Minibinder design against Vapseptimavirus VAP7 ribonuclease H

The target was ribonuclease H from Vapseptimavirus VAP7, or possibly one domain of it. The site was a largely hydrophobic surface formed by the target's C-terminal helix, an internal helix and neighbouring strands and loops, with some charged side chains among them.

Target sequence: MKLQKPLKIYTDGSSNPHKGKAAGWSVVFPFEKPFIMYGHLAPPSTNIVSETLAVVLALEVSAKKGMHTIIYADCDFAKKALYEWRRKWERNGYPTKNRELILRLFKAFDEHPCAEIRWVKGHAGHKYNEMADLYAKYGRDKTILPNSNATLRYFEDVPSVDQFVQNM

Starting minibinder, 68 residues: MKYKGMTFEEILKKNDPELAEEVMKIVEKVKEEMKGMGEEEKEKKKEEIREKLMIILAQIVLEINEED

Folding the sequences together gives this model.
Amino acid sequence: MKLQKPLKIYTDGSSNPHKGKAAGWSVVFPFEKPFIMYGHLAPPSTNIVSETLAVVLALEVSAKKGMHTIIYADCDFAKKALYEWRRKWERNGYPTKNRELILRLFKAFDEHPCAEIRWVKGHAGHKYNEMADLYAKYGRDKTILPNSNATLRYFEDVPSVDQFVQNM
Amino acid sequence: MKYKGMTFEEILKKNDPELAEEVMKIVEKVKEEMKGMGEEEKEKKKEEIREKLMIILAQIVLEINEED
């Protein structure tokens, strides 16, 4: 019986309050050829929303496999919500701000019992944290990448969810 | 590479044809609903669908790479 390595996922969010308060998010899977989800959040949005959504998406994508999963995030809000504030909110009521996202976070976390979230200082030199930061900014700014799908990046020619949705 | 040059729809059909059929039915229903929407509401709906489709494709990619 072969020991199973944990699935490692790197997440980030970015907002720019000086550019209409749009935000972007990213989820990086560091396979031999990295696979990246990333996207845009129309204004108004925040770092809290984008960073939390990235964690939610990481949990939702990885829950199907039931693997030990380590999600690296620079998202203090999601950690405190899950590990510090949840009991109080369940007893006294959830906040009205970001309520839908918070409930989605809790549901995704509960449905992935093999997941853990580790806090990572921003760009502490790890290549996948830097990649997550970069693609969150691409999503925020709606940067058009040459020869790539804005949704997924797998060797520069990953097929276009964006093209499919655009043609709807 | 096994999936190079394939569209999202082609990858989905190859990996899970039953899911692909269900997804396409949902997409057609949403396209019909969007006919009654203003442009801002259409863009919001498109972003919601984009997110769901990204999750599906990412799950397929995870299955392809789980052997490593």

The starting binder had three helices, of which helix 3 supplied most of the interface. Every structure and binding outcome described here came from computation, and none from experiment. Each mutant was made from, and compared with, the best design so far, called the template.

Mutant 1. L57→I altered a binder leucine in helix 3 that lay against target L152. The model indicated essentially unaltered binding, and the template was kept. Isoleucine also met L152, so the two isomers probably did the same job.

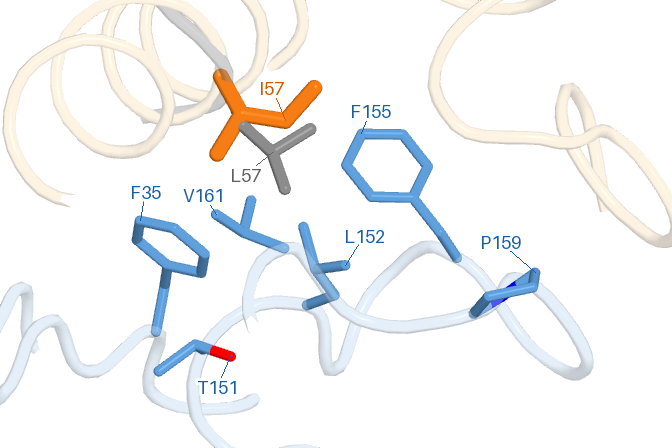
L57→I near target L152, F155 and V161, with the old side chain gray, the new one orange and target residues blue. Dashes in these pictures mark polar contacts in a single prediction; only those that persist from model to model count as bonds in the text.

Mutant 2. V30→W + M54→V changed a helix 2 valine touching target M168 and a helix 3 methionine touching target W25 and T151. Predicted affinity went up, and this became the template. The binder shifted, placing V54 on target F155 and V161, while W30 only grazed M168. Binder F8, A58 and Q59 picked up target S160, F155 and K64, respectively. The shorter side chain at 54 may have let helix 3 seat better, though neither mutation was tested alone.

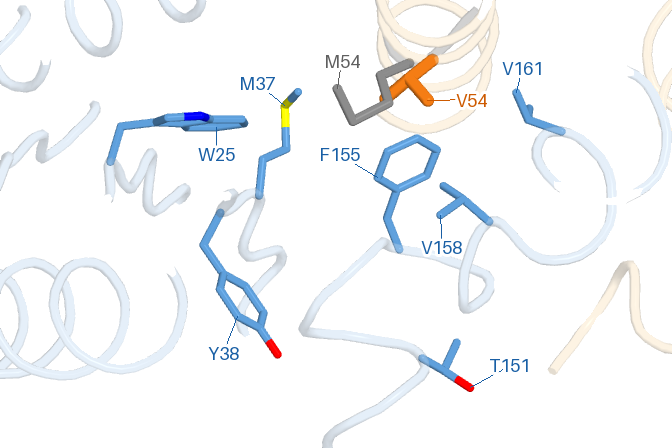
M54→V with target W25, T151, F155 and V161.

Mutant 3. L62→A shortened a helix 3 leucine surrounded by target L7, F29, F31, V61, S62 and K65. Computed affinity turned out far lower, and the mutation was dropped. The model could no longer place the binder reliably. Alanine presumably left this largely hydrophobic pocket unfilled.

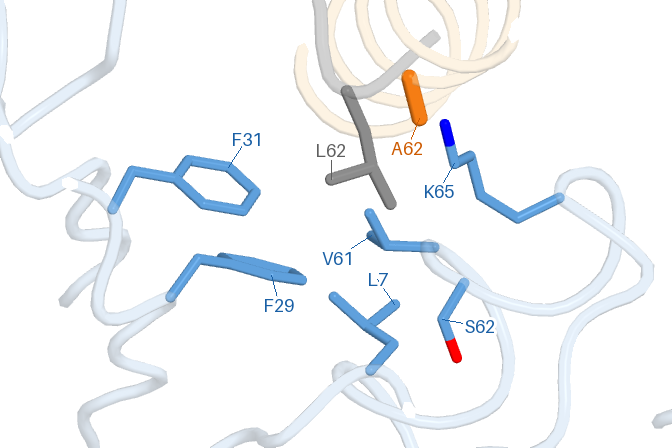
L62→A, overlaid on the template pose, among target L7, F29, F31 and V61.

Mutant 4. M34→F + E66→A replaced a helix 2 methionine on target M168 and a loop glutamate that touched target F31 and formed a salt bridge with target K65. Modelled binding was about the same, so the template stood. F34 kept the M168 contact, and A66 just brushed target M67. In a shifted pose, the binder's N-terminal region gained contacts while helix 3 lost some. Either the salt bridge was worth little or the gains offset its loss.

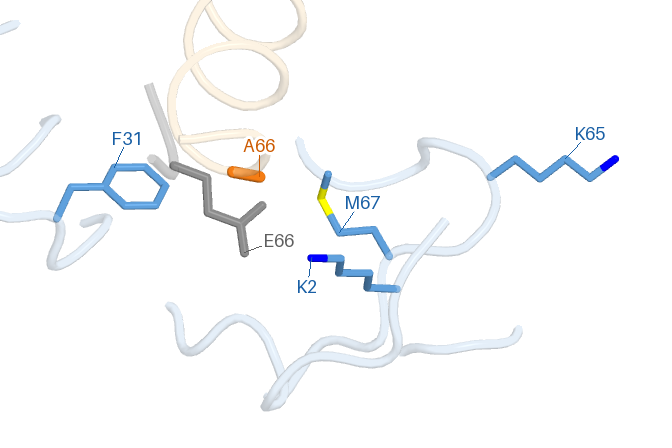
E66→A beside target F31, K65 and M67.

Mutant 5. N65→P + E66→D changed the loop after helix 3, where N65 scarcely reached target F31 and E66 contacted target F31 and K65. In silico, the pair raised affinity, and it was carried forward. P65 rested on F31, while D66 had no lasting partner. Binder Q59 and L62 gained backbone hydrogen bonds to target K65, and L62 traded target V61 for F35, although A58 and Q59 left target F155 and K64. Proline may have stiffened the loop and offered a nonpolar ring to F31, but its contribution was not isolated.

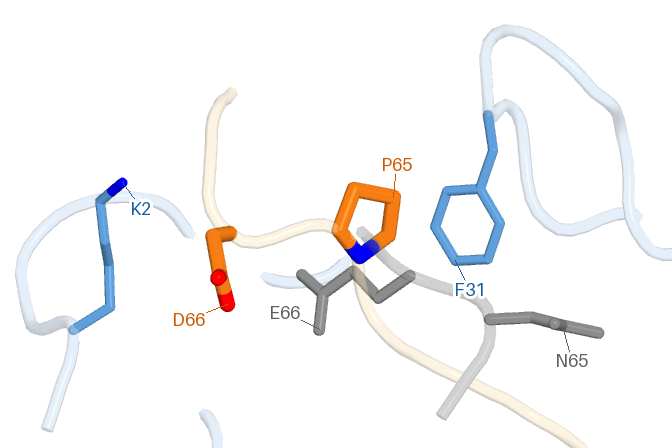
N65→P + E66→D near target K2 and F31, with the earlier binder overlaid on the new pose.

Mutant 6. K46→W replaced a helix 3 lysine that leaned on target V165. The model reported severely impaired binding, and lysine stayed. W46 touched target D162 and V165, but the binder moved. Despite new contacts elsewhere, binder V27 lost target F164, and binder M34 and I49 lost target M168. The bulky ring probably disturbed the fit around the target's C-terminal helix.

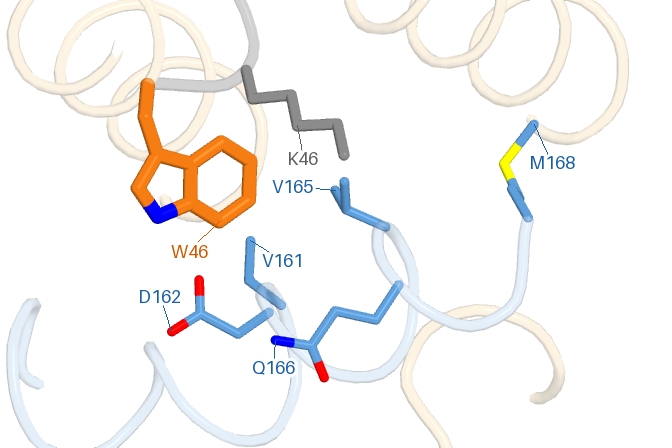
K46→W with target D162, V165 and M168.

Mutant 7. I49→V + V54→M changed helix 3 residues that touched target M168 and V161, respectively. Predicted affinity fell sharply, and the template was retained. V49 still reached M168, while the restored M54 lay against target W25 and M37. This fitted a preference for valine at 54, as mutant 2 had suggested, although trimming I49 could also have been costly.

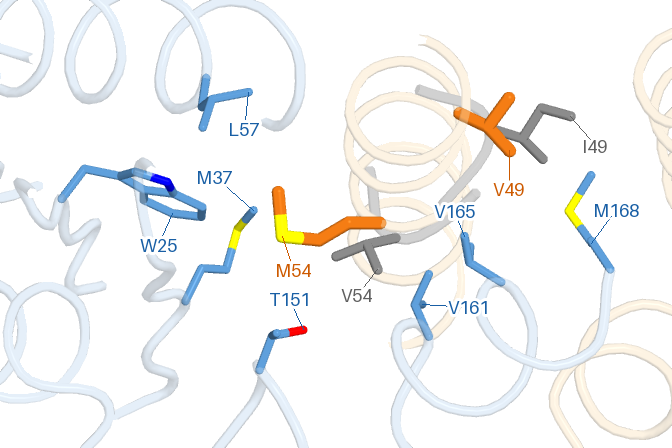
I49→V + V54→M with target W25, M37, V161 and M168.

Mutant 8. Y3→G + L57→V altered a loop tyrosine that skimmed target D157 and the helix 3 leucine, by then on target V161. Affinity came out far lower in the prediction, and neither mutation was kept. No dependable binding pose emerged. Valine may have been too short where isoleucine had sufficed, or glycine may have loosened the binder's N-terminal region.

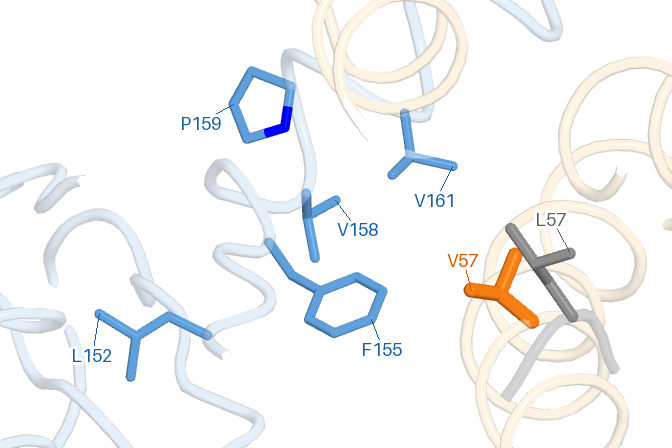
L57→V near target L152, F155 and V161.

Mutant 9. V27→W + V54→S replaced a helix 2 valine on target F164 and M168 and the helix 3 valine on target V161. Modelled binding suffered badly, and the pair was discarded. W27 kept the same partners, but S54 made only glancing contact with target L152 and V161. A small polar side chain probably suited this hydrophobic patch poorly, though crowding by W27 could not be excluded.

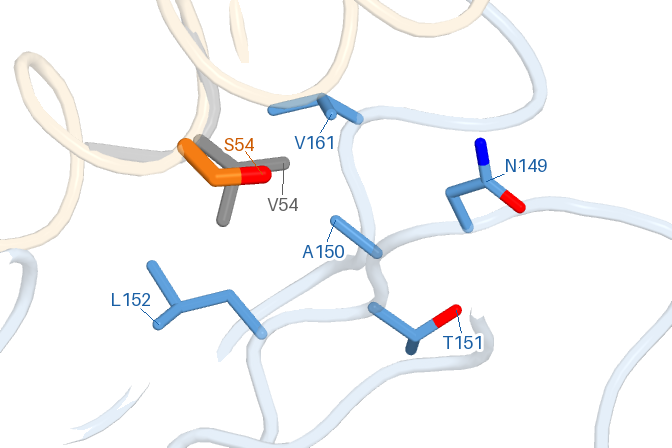
V54→S near target T151, L152 and V161.

Mutant 10. K4→A + K31→D removed a loop lysine with no persistent target contact and a helix 2 lysine lying on target M168. In silico, affinity dropped greatly, so both lysines remained. The binder's placement became uncertain. Aspartate lacks the long aliphatic stem that lysine can lay against methionine, and the combined charge change might also have unsettled the binder itself.

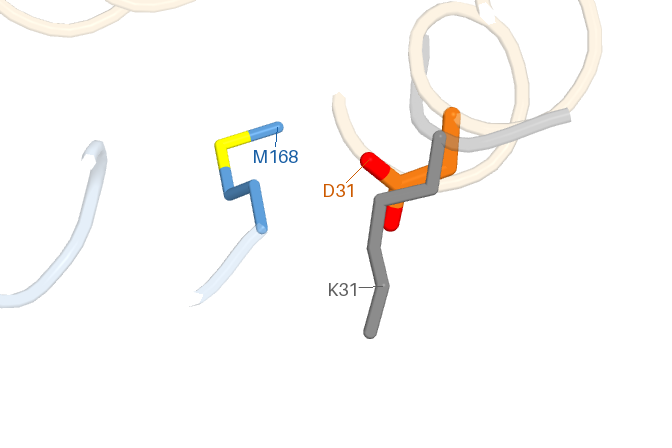
K31→D, overlaid on the template pose, beside target M168.

Mutant 11. L53→F enlarged a helix 3 leucine seated against target V161 and F164. The model indicated heavily impaired binding, and the template was unchanged. It found no convincing arrangement of the complex. Since phenylalanine is also hydrophobic, the likely problem was the size and flat shape of its ring.

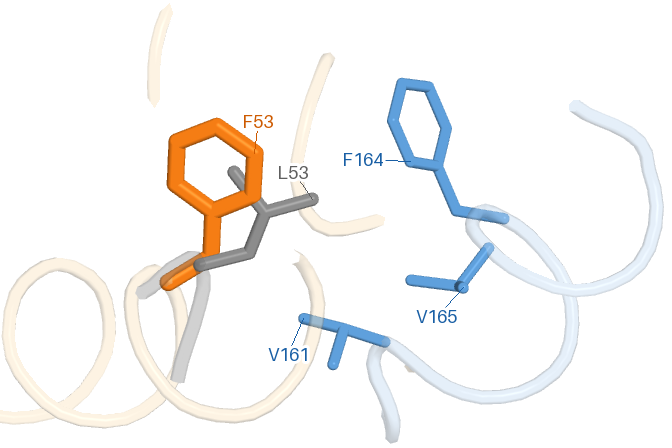
L53→F, overlaid on the template pose, with target V161, F164 and V165.

Mutant 12. F8→Y added a hydroxyl to the helix 1 phenylalanine that contacted target V161 and F164. Predicted affinity went far down, and the mutation was rejected. The pose was too uncertain for contacts to be read. One possibility was that the hydroxyl had neither room nor a hydrogen-bond partner in these nonpolar surroundings.

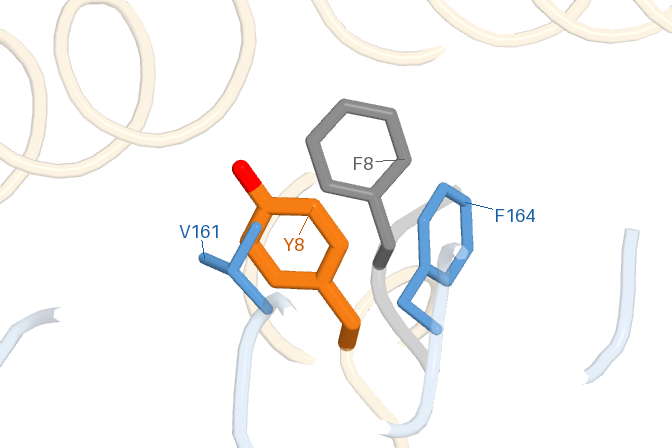
F8→Y beside target V161 and F164.

Mutant 13. I55→E put an acid in place of a helix 3 isoleucine touching target L57 and E60. Computed affinity turned out much lower, and isoleucine was retained. The binder did not dock with any certainty. Glutamate probably sacrificed hydrophobic contact with the target leucine while bringing a like charge close to E60.

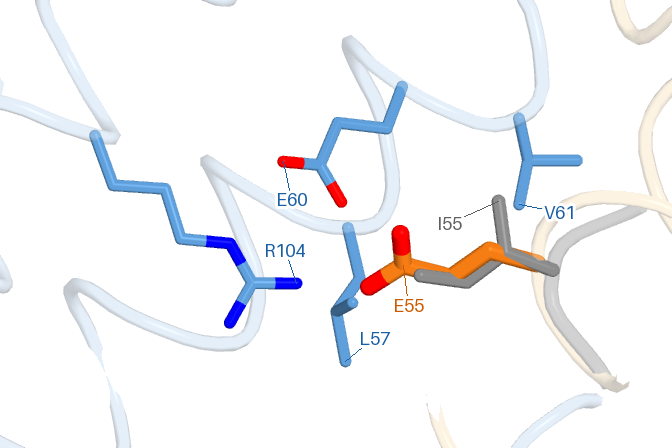
I55→E, overlaid on the template pose, with target L57, E60 and R104.

Mutant 14. V61→W enlarged a binder valine near the end of helix 3 that touched target F35. Predicted binding improved, and this mutant became the template. W61 kept F35 and extended to target R153 and V158, while binder A58 and L62 regained target F155 and V61, respectively. The broad indole ring apparently covered surface beyond the reach of valine.

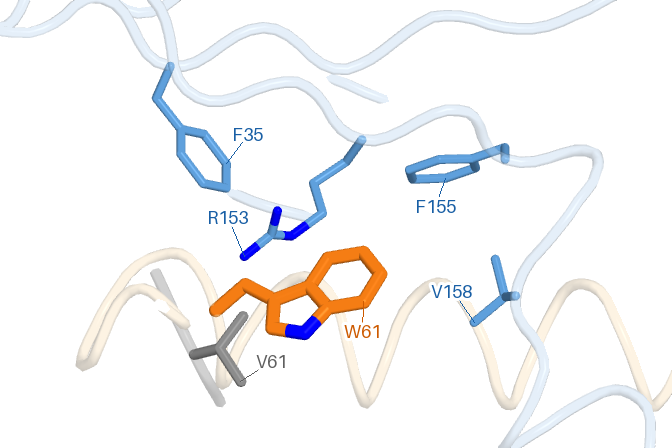
V61→W with target F35, R153, F155 and V158.

Mutant 15. L53→E introduced a charge at the helix 3 leucine that faced target V161 and F164. In silico, it lowered affinity steeply and was not kept. No trustworthy pose was obtained, probably because burying a carboxylate against nonpolar side chains is costly. Together with mutant 11, this suggested that both shape and hydrophobicity mattered at 53.

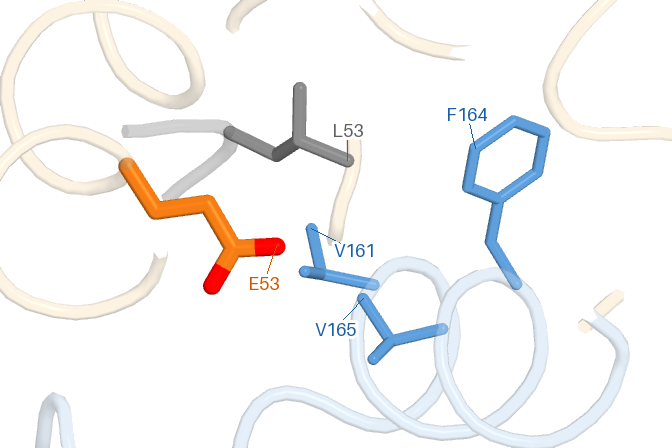
L53→E, overlaid on the template pose, with target V161, F164 and V165.

Mutant 16. V27→T + R50→Q changed the helix 2 valine on target F164 and M168, and a helix 3 arginine that formed a salt bridge with target D162 and a hydrogen bond to the backbone of target F155. The model reported impaired binding, and the template stood. T27 held only F164, Q50 made just a neutral hydrogen bond to D162, and binder A58 lost target F155. The missing charge pair, the reduced hydrophobic contact or both could have been responsible.

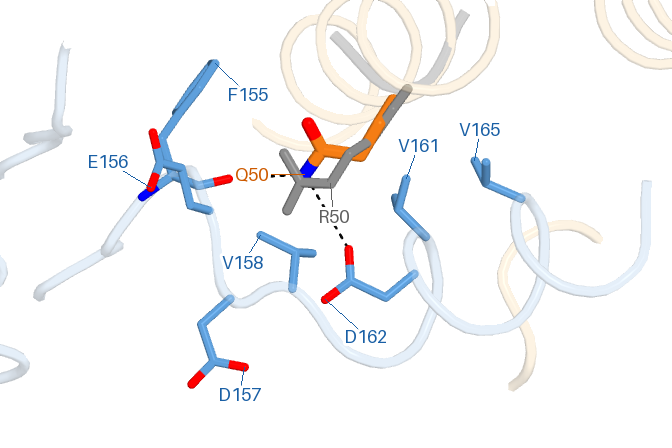
R50→Q near target F155 and D162.

Mutant 17. F8→W enlarged the helix 1 ring, which then lay against target S160, V161 and F164. Predicted affinity was sharply down, and phenylalanine stayed. W8 kept those partners and added a backbone hydrogen bond to S160, but the binder was displaced. Although other contacts formed, binder M24 lost target F164, V27 lost target M168, and R50 lost its bond to target F155. The larger ring seemed to fit only at the expense of the surrounding interface.

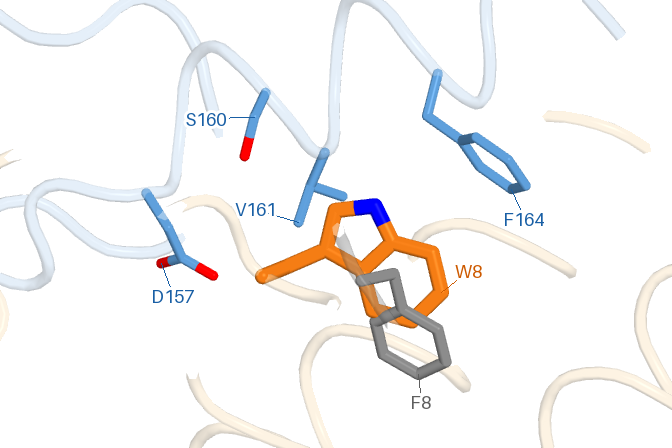
F8→W with target S160, V161 and F164.

Mutant 18. M24→F + E63→D replaced a helix 2 methionine on target F164 and a helix 3 glutamate with no regular target partner. Computed affinity turned out roughly unchanged, and the template was kept. Neither new residue engaged the target consistently, but binder E9 came to touch F164. The methionine contact therefore looked dispensable, or at least replaceable.

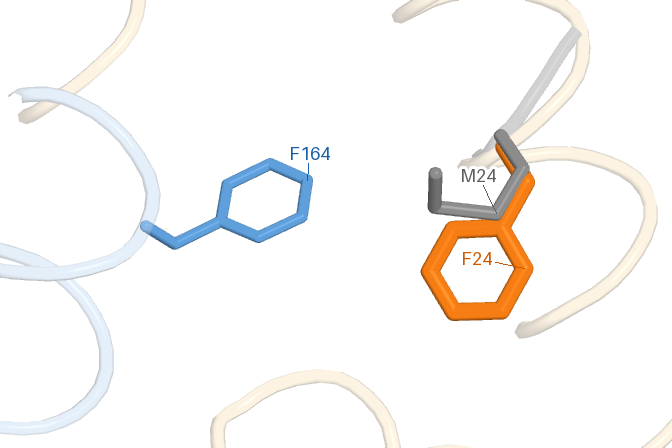
M24→F beside target F164.

Mutant 19. K46→I + W61→I changed the helix 3 lysine on target V165 and M168 and the tryptophan on target F35, R153 and V158. Modelled binding suffered greatly, and both mutations were dropped. I46 retained only V165, I61 made no stable contact, and binder A58 and L62 lost target F155 and V61. The contacts gained in mutant 14 were thus undone, which probably explained part of the loss, though the change at 46 may have added to it.

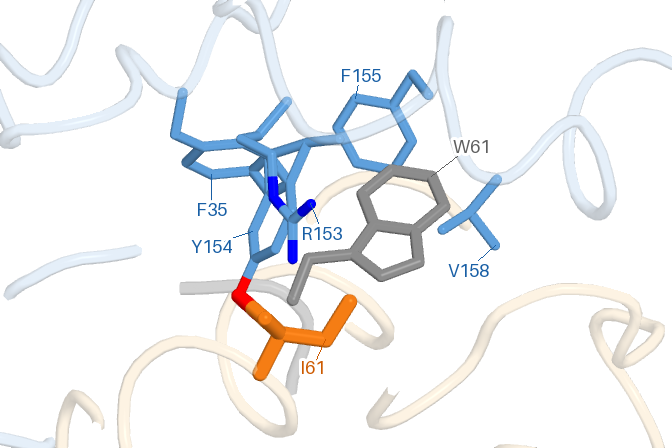
W61→I with target F35, R153 and V158.

The best design was mutant 14, which carried V30→W + M54→V + V61→W + N65→P + E66→D. Its predicted binding was far better than that of the starting design, and its interface was modelled with confidence.

Final sequence: MKYKGMTFEEILKKNDPELAEEVMKIVEKWKEEMKGMGEEEKEKKKEEIREKLVIILAQIWLEIPDED

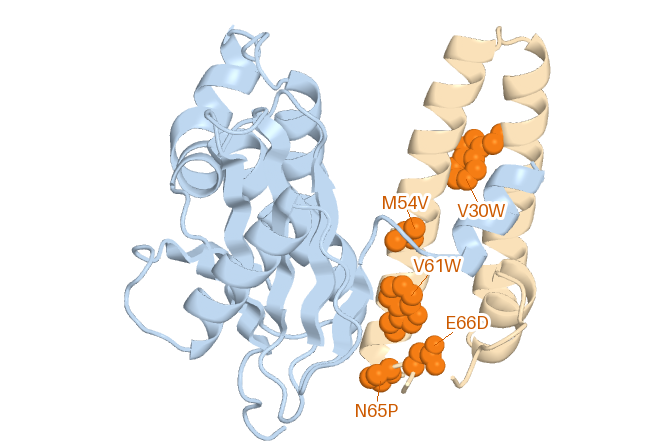
The whole final complex, with the target pale blue, the binder pale orange and side chains that differ from the start as orange spheres.

Overall, the predictions favored a closely fitted hydrophobic face on binder helix 3. Single mutations supported leucine at 62 for the pocket around target F29 and F31, tryptophan at 61 across target F35, R153 and V158, and a nonpolar residue such as isoleucine at 55 beside target L57 and E60. The target's C-terminal helix was best served by binder F8 and L53 against its V161 and F164, with binder K46 along its V165 and M168.

Paired mutations pointed, less firmly, to a compact valine at binder position 54, valine at 27 and lysine at 31 near target M168, arginine at 50 opposite target D162, and proline at 65 on target F31. Binder positions 24, 34, 63 and 66 appeared more tolerant, and 57 accepted isoleucine in the starting design.

The predictions argued against shrinking L62, placing acids at 53 or 55, adding a hydroxyl at 8, and putting larger aromatic side chains at 8, 46 or 53. They favored added bulk where it reached new target surface without disturbing the contacts already made.